Biochemist: The target is a bacterial exonuclease: MKMSYFHTLLAEVCTGVAPEVNAKALAWGKQYENDARTLFEFTSGVNVTESPIIYRDESMRTACSPDGLCSDGNGLELKCPFTSRDFMKFRLGGFEAIKSAYMAQVQYSMWATRKDAWYFANYDPRMKREGLHYVVVERDERYMANFDEMVPEFIEKMDEALAEIGFVFGEQWR

The starting binder is a nanobody: DVQLQESGGGLVQAGGSLRLSCAASGSVSSFELMGWWRQAPGKEREFVARIGRKGYTYLADSVKGRFTISIDSAENTLALQMNRLKPEDTAVYYCFAVLGESYWGQGTQVTVSS

Structure prediction before any mutation:
Amino acid sequence: MKMSYFHTLLAEVCTGVAPEVNAKALAWGKQYENDARTLFEFTSGVNVTESPIIYRDESMRTACSPDGLCSDGNGLELKCPFTSRDFMKFRLGGFEAIKSAYMAQVQYSMWATRKDAWYFANYDPRMKREGLHYVVVERDERYMANFDEMVPEFIEKMDEALAEIGFVFGEQWR
Amino acid sequence: DVQLQESGGGLVQAGGSLRLSCAASGSVSSFELMGWWRQAPGKEREFVARIGRKGYTYLADSVKGRFTISIDSAENTLALQMNRLKPEDTAVYYCFAVLGESYWGQGTQVTVSS
């Protein structure tokens, strides 16, 4: 668990305002997400349903927002890399080239949804051709065991910190 | 380039069993995902079952408990064991595989008579 992320989440709860992220990369991904999803359906033959936020349990403390739910039971994670250099790294290296942060995100999504496989797709609209590439990431039980341990500990520490300063998780939504 | 060929289709009575096989031009262990889809006359193609490289399986609700998907490494084939077949299982069954992109076979007809 990264301490800067911990403090960021505390600030969100206390202020009701989500932290600002890299606006250019976020805008790029949002701009092309629908095109990427459409092309993925066309090239893979798999149907994709847009997904709401999915909670792991009724506590609503652990959730993910898949980029889609696929008709073959898999989830979908779409990346529109801001640079074509990053797209080419993935296109040429495949599964082994998935950045560790993205792998952790995909594995967390499988943990949160209890699914055993996920499409990880990259789309780059600047490519003259072959602008979509994807792999299937399977559930890794080492990640699952780590999440089973770390997530409850993170939530407990967050609640302790909030209680110390007189806040309760959930106030950010009021 | 990847080529997939199904076999094992045919005519069978309701309640019977059938085993489909899919041969690949490359090693079946190299694919990230393999599976089966089917298409009945006048209907959309629908998912049946898939298996991942680590052996995780997922089956459509309509076939759970009746169908089993497996990889036979010795024969280099994907298999679909279909038990307790129903007339609504009648369809062309397609093998598919994923390795950077999706690959599809030509299909094999399964007909279940009542």

Where do they meet?

Structural biologist: All structures and outcomes here are computed rather than measured. Numbering runs sequentially along each chain, without an antibody scheme. The binder's CDR2 loop faces a largely acidic target surface including Asp72, Asp116, Glu138 and Glu141. CDR1 and CDR3 meet the target strand carrying Tyr134, Val135 and Val136, while framework residues reach target Gly45, Val46, Ser71 and Asp72.

Biochemist: Does the binder substitution Arg50Lys improve on the starting design?

Structural biologist: No, it is predicted to be a far poorer binder. Arg50 forms a hydrogen bond with target Asn74 and a salt bridge with Asp116. The lysine variant cannot be placed reliably. Since the charge is retained, arginine's reach and branched hydrogen-bonding group probably matter.

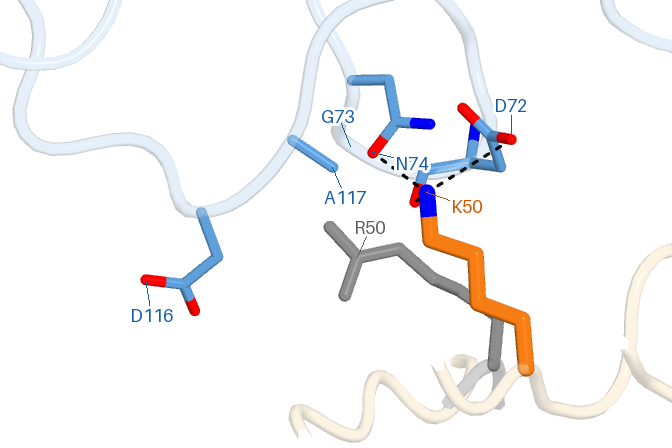
Arg50Lys, with the old side chain gray, the new one orange, and target Asp72, Gly73, Asn74, Asp116 and Ala117 blue. The close-ups each come from a single predicted structure, whose polar contacts are dashed; a bond that most other predictions lack is treated as absent in the text.

Biochemist: How does Leu33Met+Phe96Trp fare?

Structural biologist: It fares better in the prediction and becomes the running best. Met33 rests against target Val136, as leucine does. Phe96 only grazes target Asp72 and Tyr119, whereas the larger tryptophan packs against Asp72. Binder Arg45 loses its hydrogen bond to the target Gly45 backbone. Fuller packing may help, but neither substitution can be credited alone.

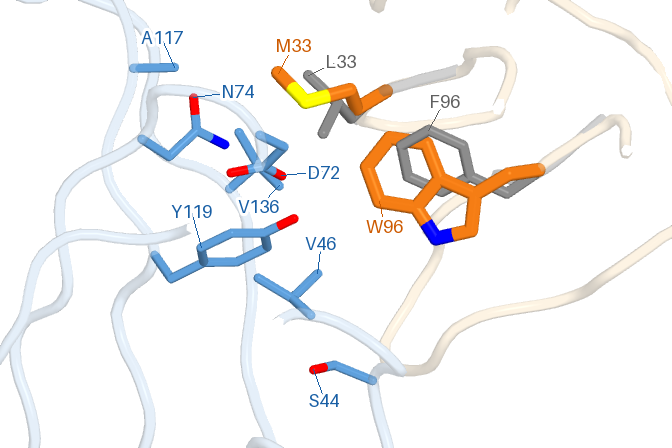
Leu33Met+Phe96Trp with target residues including Asp72, Tyr119 and Val136.

Biochemist: Is binding diminished when Tyr56Leu is added?

Structural biologist: Yes, predicted binding is diminished. Tyr56 lies against target Asp116, Glu138 and Arg139 and hydrogen-bonds to Glu141. Leucine keeps only the Asp116 contact, presumably for lack of the broad ring and hydroxyl. Elsewhere, binder Arg45 regains its hydrogen bond, while Trp96 loses its packing against target Asp72.

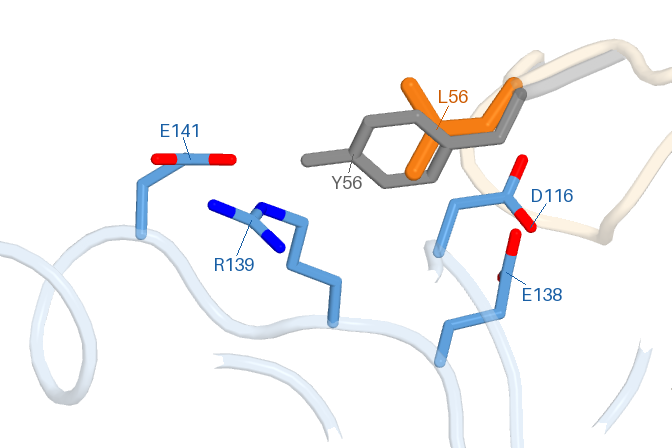
Tyr56Leu with target Asp116, Glu138, Arg139 and Glu141.

Biochemist: Is Tyr58Phe+Glu101Arg a better binder than the running best?

Structural biologist: Yes, it is predicted to be better, and both substitutions carry forward. Phe58 preserves the packing against target Asp72 and Gly73 without a hydroxyl. Residue 101 only brushes target Tyr134 either way, and binder Arg45 recovers its bond to target Gly45. The charge reversal might suit an acidic site, but the two effects aren't separated.

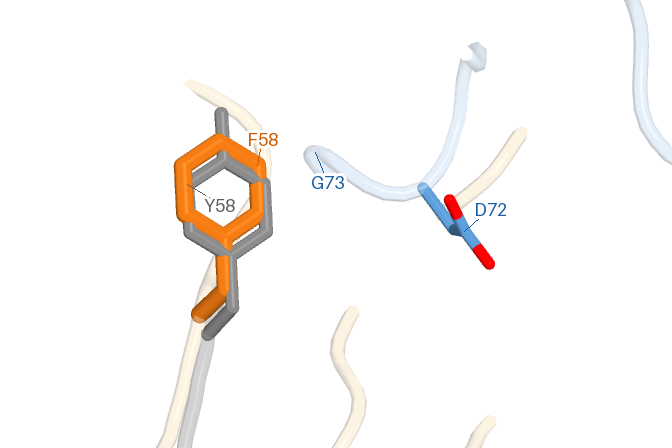
Tyr58Phe with target Asp72 and Gly73.

Biochemist: How does Gly52Asn compare with that running best?

Structural biologist: It fares far worse in the model. Glycine hardly reaches target Glu138. Asparagine packs against it, but binder Lys54 loses both its backbone hydrogen bond and its packing there. Binder Met33 also shifts from target Val136 to Tyr119. A side chain at 52 seems to crowd the loop's existing hold on the glutamate.

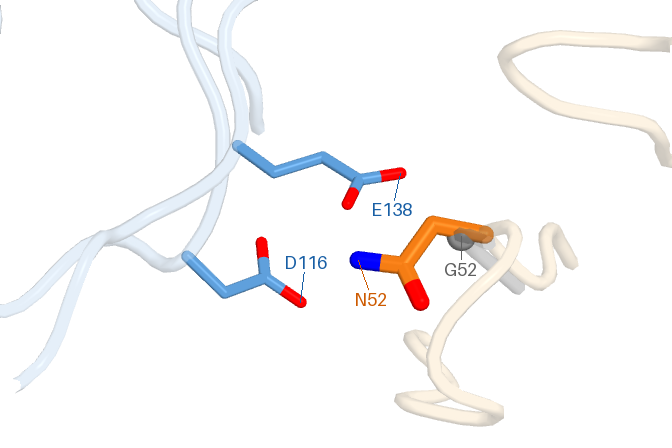
Gly52Asn with target Asp116 and Glu138.

Biochemist: Does Gly52Ser+Gly100Pro diminish binding?

Structural biologist: Yes, computed binding is diminished. Both glycines make only marginal contact. Ser52 adds packing and a hydrogen bond with target Glu138, Pro100 meets target His133, and binder Trp96 reaches target Val46. However, binder Arg53 loses its backbone bond to Glu138, and Arg45 its bond to target Gly45. Crowding at 52 is again plausible, though proline may contribute.

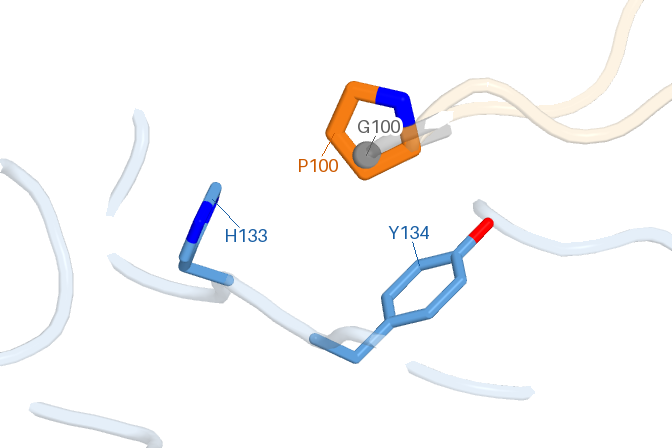
Gly100Pro with target His133 and Tyr134.

Biochemist: Is the Met33Phe version a better binder?

Structural biologist: No, it is expected to be poorer. Methionine contacts target Val136, while phenylalanine also touches Asn74, Ala117 and Tyr119. Those added contacts don't explain the decline; perhaps a rigid ring fits less comfortably than an aliphatic chain.

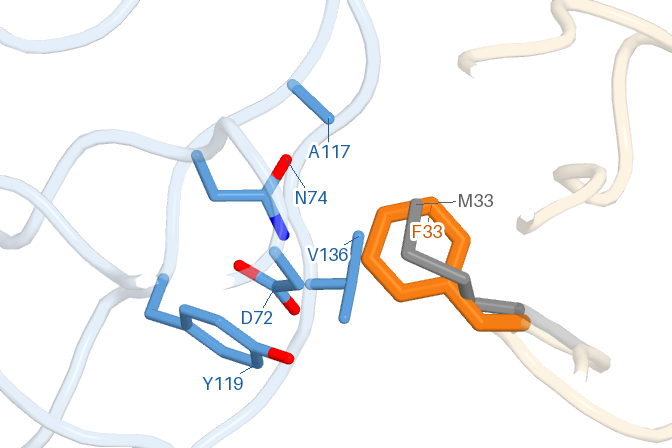
Met33Phe with target Asp72, Asn74, Ala117, Tyr119 and Val136.

Biochemist: How does Tyr56Asp fare against the target?

Structural biologist: Far worse than the running best, by prediction. Tyrosine's packing against target Asp116 and Arg139 disappears, along with its bond to Glu141. The new carboxylate sits near Asp116, where repulsion is likely. An added contact between binder Trp37 and target Asp72 apparently cannot compensate.

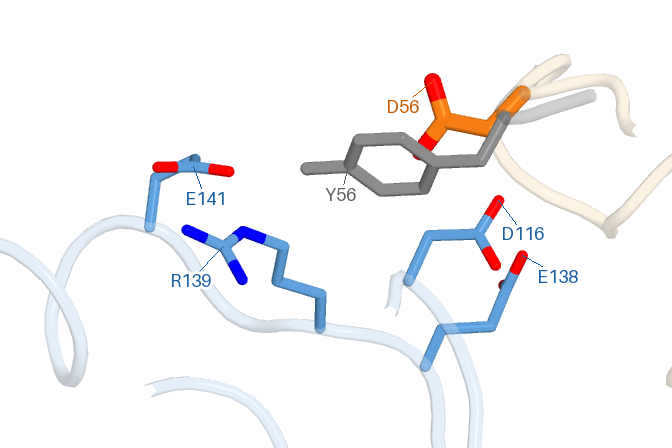
Tyr56Asp with target Asp116, Glu138, Arg139 and Glu141.

Biochemist: Is binding diminished in Lys54Asn+Val98Ile?

Structural biologist: Yes, modelled binding falls sharply. Asn54 keeps lysine's contacts with target Glu138 and adds a hydrogen bond, but gives up the positive charge and the bond to the target Arg139 backbone. Ile98 extends valine's packing from target Val136 to Tyr119 as well. At target Gly45, binder Trp104 gains contact while Arg45 loses its bond. Either losing lysine or enlarging residue 98 could be responsible.

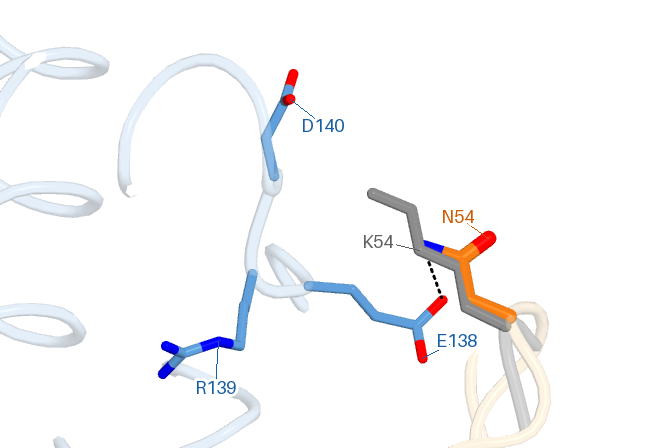
Lys54Asn with target Glu138, Arg139 and Asp140.

Biochemist: Does Gly55Lys make a better binder?

Structural biologist: No, the two are predicted to be on par, so glycine stays. Either residue merely skims target Glu138. Extra positive charge seems to offer little where it finds no close partner.

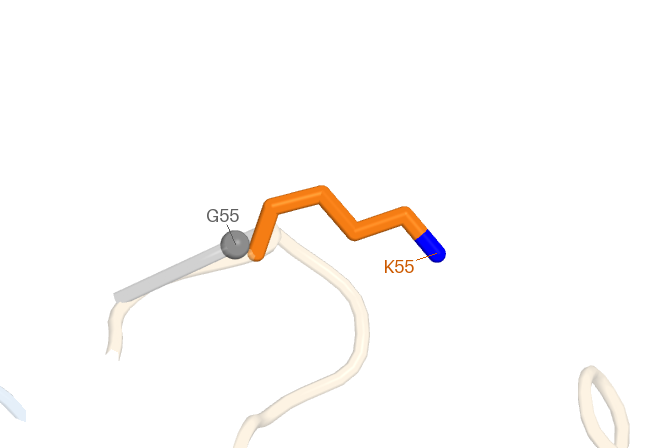
Gly55Lys, with no target residue near enough to be drawn.

Biochemist: How does Tyr56Ser+Val98Phe fare?

Structural biologist: It is predicted to fare far worse. In the running best, Tyr56 engages target Asp116, Arg139 and Glu141, and Val98 sits against target Val136. The variant has no dependable bound arrangement, so its contacts are unknown. Removing one ring could leave a gap, and adding the other could cause crowding.

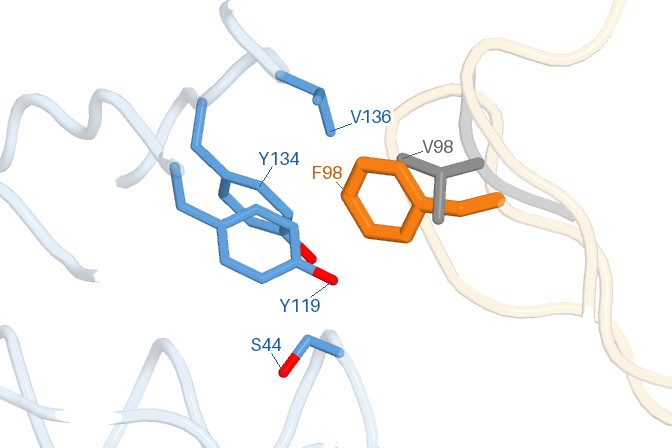
Val98Phe with target Ser44, Tyr119, Tyr134 and Val136.

Biochemist: Does Arg53Ser+Gly55Leu weaken binding?

Structural biologist: Yes, predicted binding is greatly weakened. Ser53 retains the backbone bond to target Glu138 and adds another hydrogen bond, while Leu55 loses glycine's faint contact there. Binder Arg50 and Trp104 gain packing against target Asp72 and Gly45, respectively. The contacts don't account for the drop, though losing a positive charge near acidic residues or a flexible glycine might.

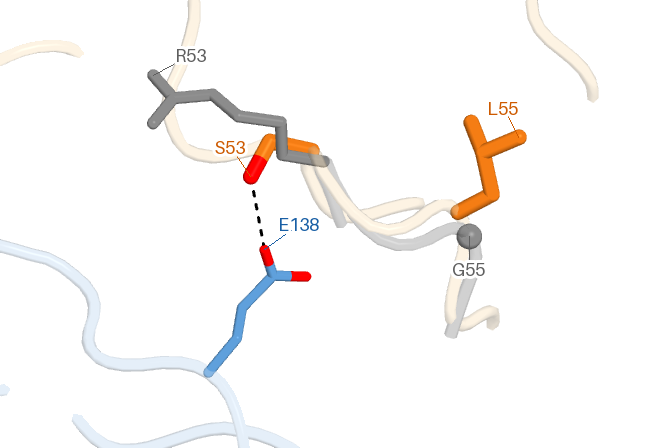
Arg53Ser+Gly55Leu with target Glu138.

Biochemist: Is the Tyr56Glu version better than the running best?

Structural biologist: No, it is modelled as a far poorer binder. Like aspartate, glutamate trades tyrosine's packing and hydrogen bond for a negative charge beside target Asp116, so the longer chain offers no apparent remedy. Binder Arg45 also loses its bond to target Gly45, and Trp96 its packing against target Asp72.

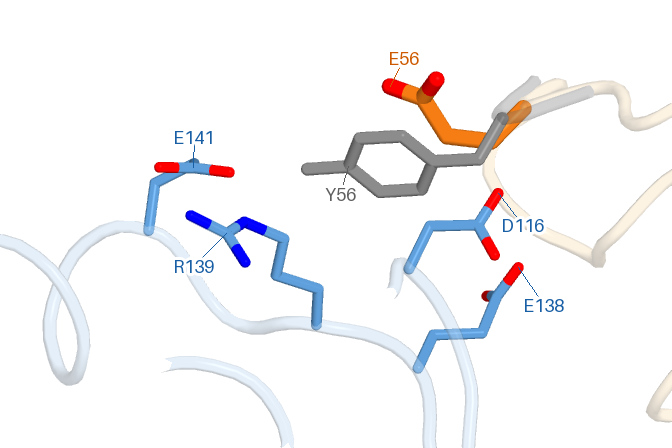
Tyr56Glu with target Asp116, Glu138, Arg139 and Glu141.

Biochemist: How does Gly52Asp+Tyr56Leu compare?

Structural biologist: It fares far worse computationally, with no trustworthy placement from which to read contacts. Leucine at 56 is already unfavorable alone, where it loses most of tyrosine's interactions. Aspartate at 52 may add crowding and repulsion where glycine just reaches target Glu138.

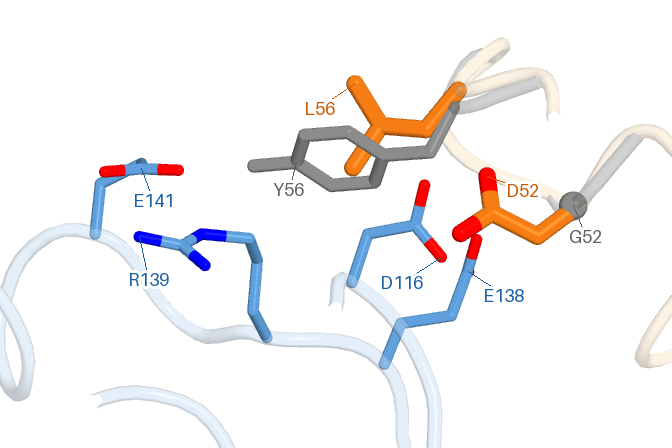
Gly52Asp+Tyr56Leu laid onto the earlier design's pose, with target Asp116, Glu138, Arg139 and Glu141.

Biochemist: Is binding diminished in the Gly100Asn variant?

Structural biologist: No, predicted binding is enhanced, and this becomes the running best. Glycine scarcely contacts target His133 and Tyr134. Asparagine packs against His133 and hydrogen-bonds to both that residue and the Tyr134 backbone. Its short amide appears well matched to these polar groups. Meanwhile, binder Met33 moves from target Val136 to Tyr119.

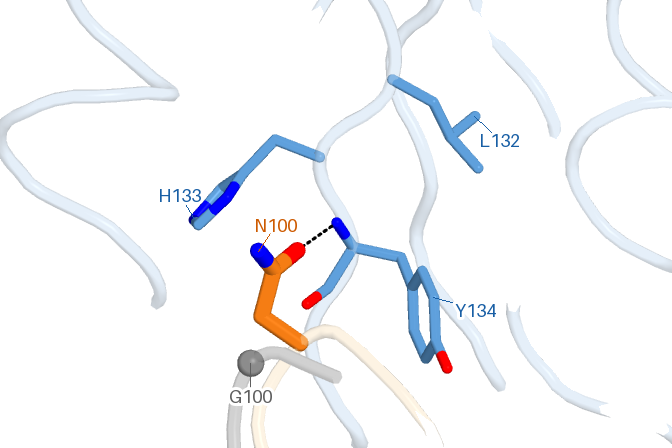
Gly100Asn with target Leu132, His133 and Tyr134.

Biochemist: Is Trp96Phe+Asn100Gln a better binder than that?

Structural biologist: No, it is predicted to be far poorer. Phe96 loses tryptophan's packing against target Asp72. Gln100 still touches target His133 but makes neither of asparagine's hydrogen bonds, perhaps because the extra methylene misplaces the amide. Either loss could matter, despite binder Met33 and Val98 gaining contact with target Val136, and Ser102 a bond to target Tyr134.

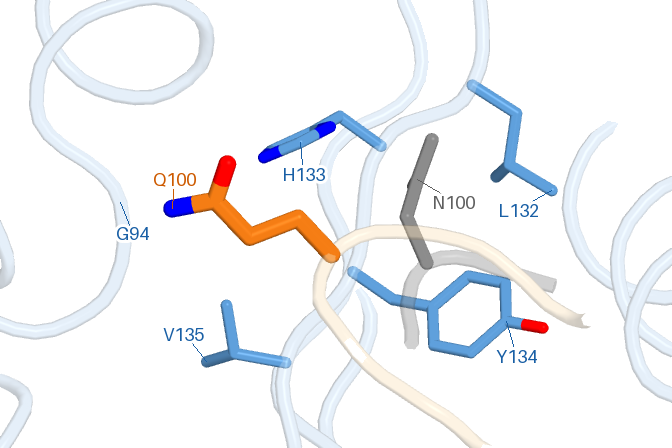
Asn100Gln with target Gly94, Leu132, His133, Tyr134 and Val135.

Biochemist: How does Tyr56Arg+Arg101Tyr fare?

Structural biologist: Far worse, according to the prediction. Arg56 still contacts target Asp116, but loses the Glu141 bond and brings positive charge near target Arg139. Tyr101 loses arginine's backbone bond to target Tyr134 and only grazes that residue, Arg91 and Glu130. Binder Ser102 gains a bond to Tyr134, and Trp104 packing against target Gly45. Repulsion at 56 is plausible, but its share isn't isolated.

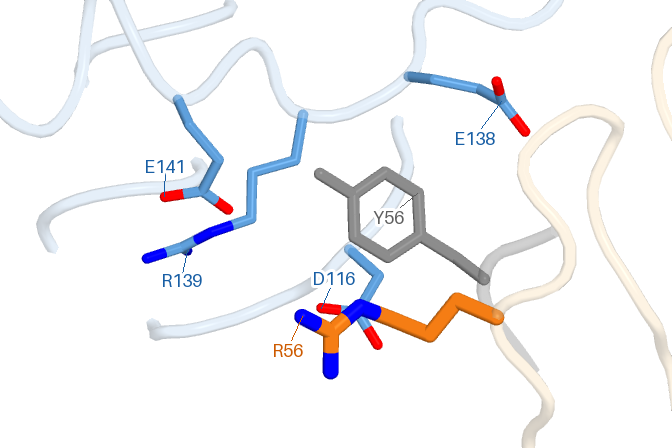
Tyr56Arg with target Asp116, Glu138, Arg139 and Glu141.

Biochemist: Which design is best overall?

Structural biologist: The one carrying Leu33Met+Tyr58Phe+Phe96Trp+Gly100Asn+Glu101Arg. It is predicted to bind far better than the start, with a confidently modelled interface. Its sequence is: DVQLQESGGGLVQAGGSLRLSCAASGSVSSFEMMGWWRQAPGKEREFVARIGRKGYTFLADSVKGRFTISIDSAENTLALQMNRLKPEDTAVYYCWAVLNRSYWGQGTQVTVSS

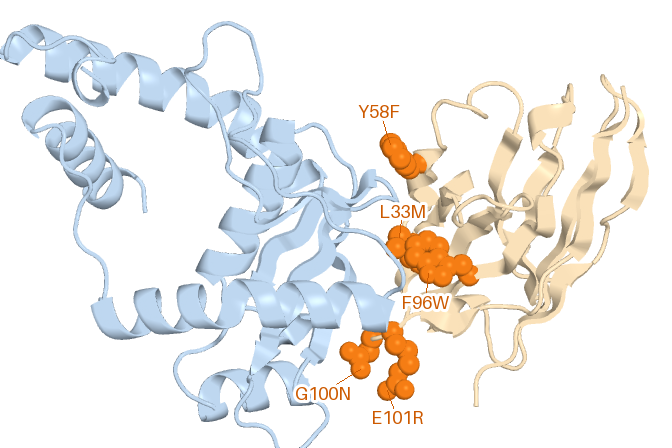
The whole final complex, with the target pale blue, the binder pale orange and side chains that differ from the start as orange spheres.

Biochemist: What does this target want from a binder?

Structural biologist: The predictions favor a CDR2 with Arg50 bridging target Asn74 and Asp116, and Tyr56 spanning target Asp116, Arg139 and Glu141. They favor glycine at 52, apparently so the backbone of binder residues 53 and 54 can hold target Glu138. Keeping Arg53 and Lys54 looks prudent, though that evidence comes from paired substitutions.

In CDR3, they favor asparagine at 100, facing target His133 and Tyr134, the only improvement traced to a single substitution. Binder Trp96 and Phe58 provide aromatic packing around target Asp72, but like Met33 and Arg101, they are supported only as members of pairs.

The predictions disfavor lysine at 50, a side chain at 52, leucine or an acid at 56, phenylalanine at 33 and, less certainly, anything larger than valine at 98. Several poorer variants gain contacts, so a new contact looks most useful when it leaves the CDR2 hydrogen bonds and charges intact.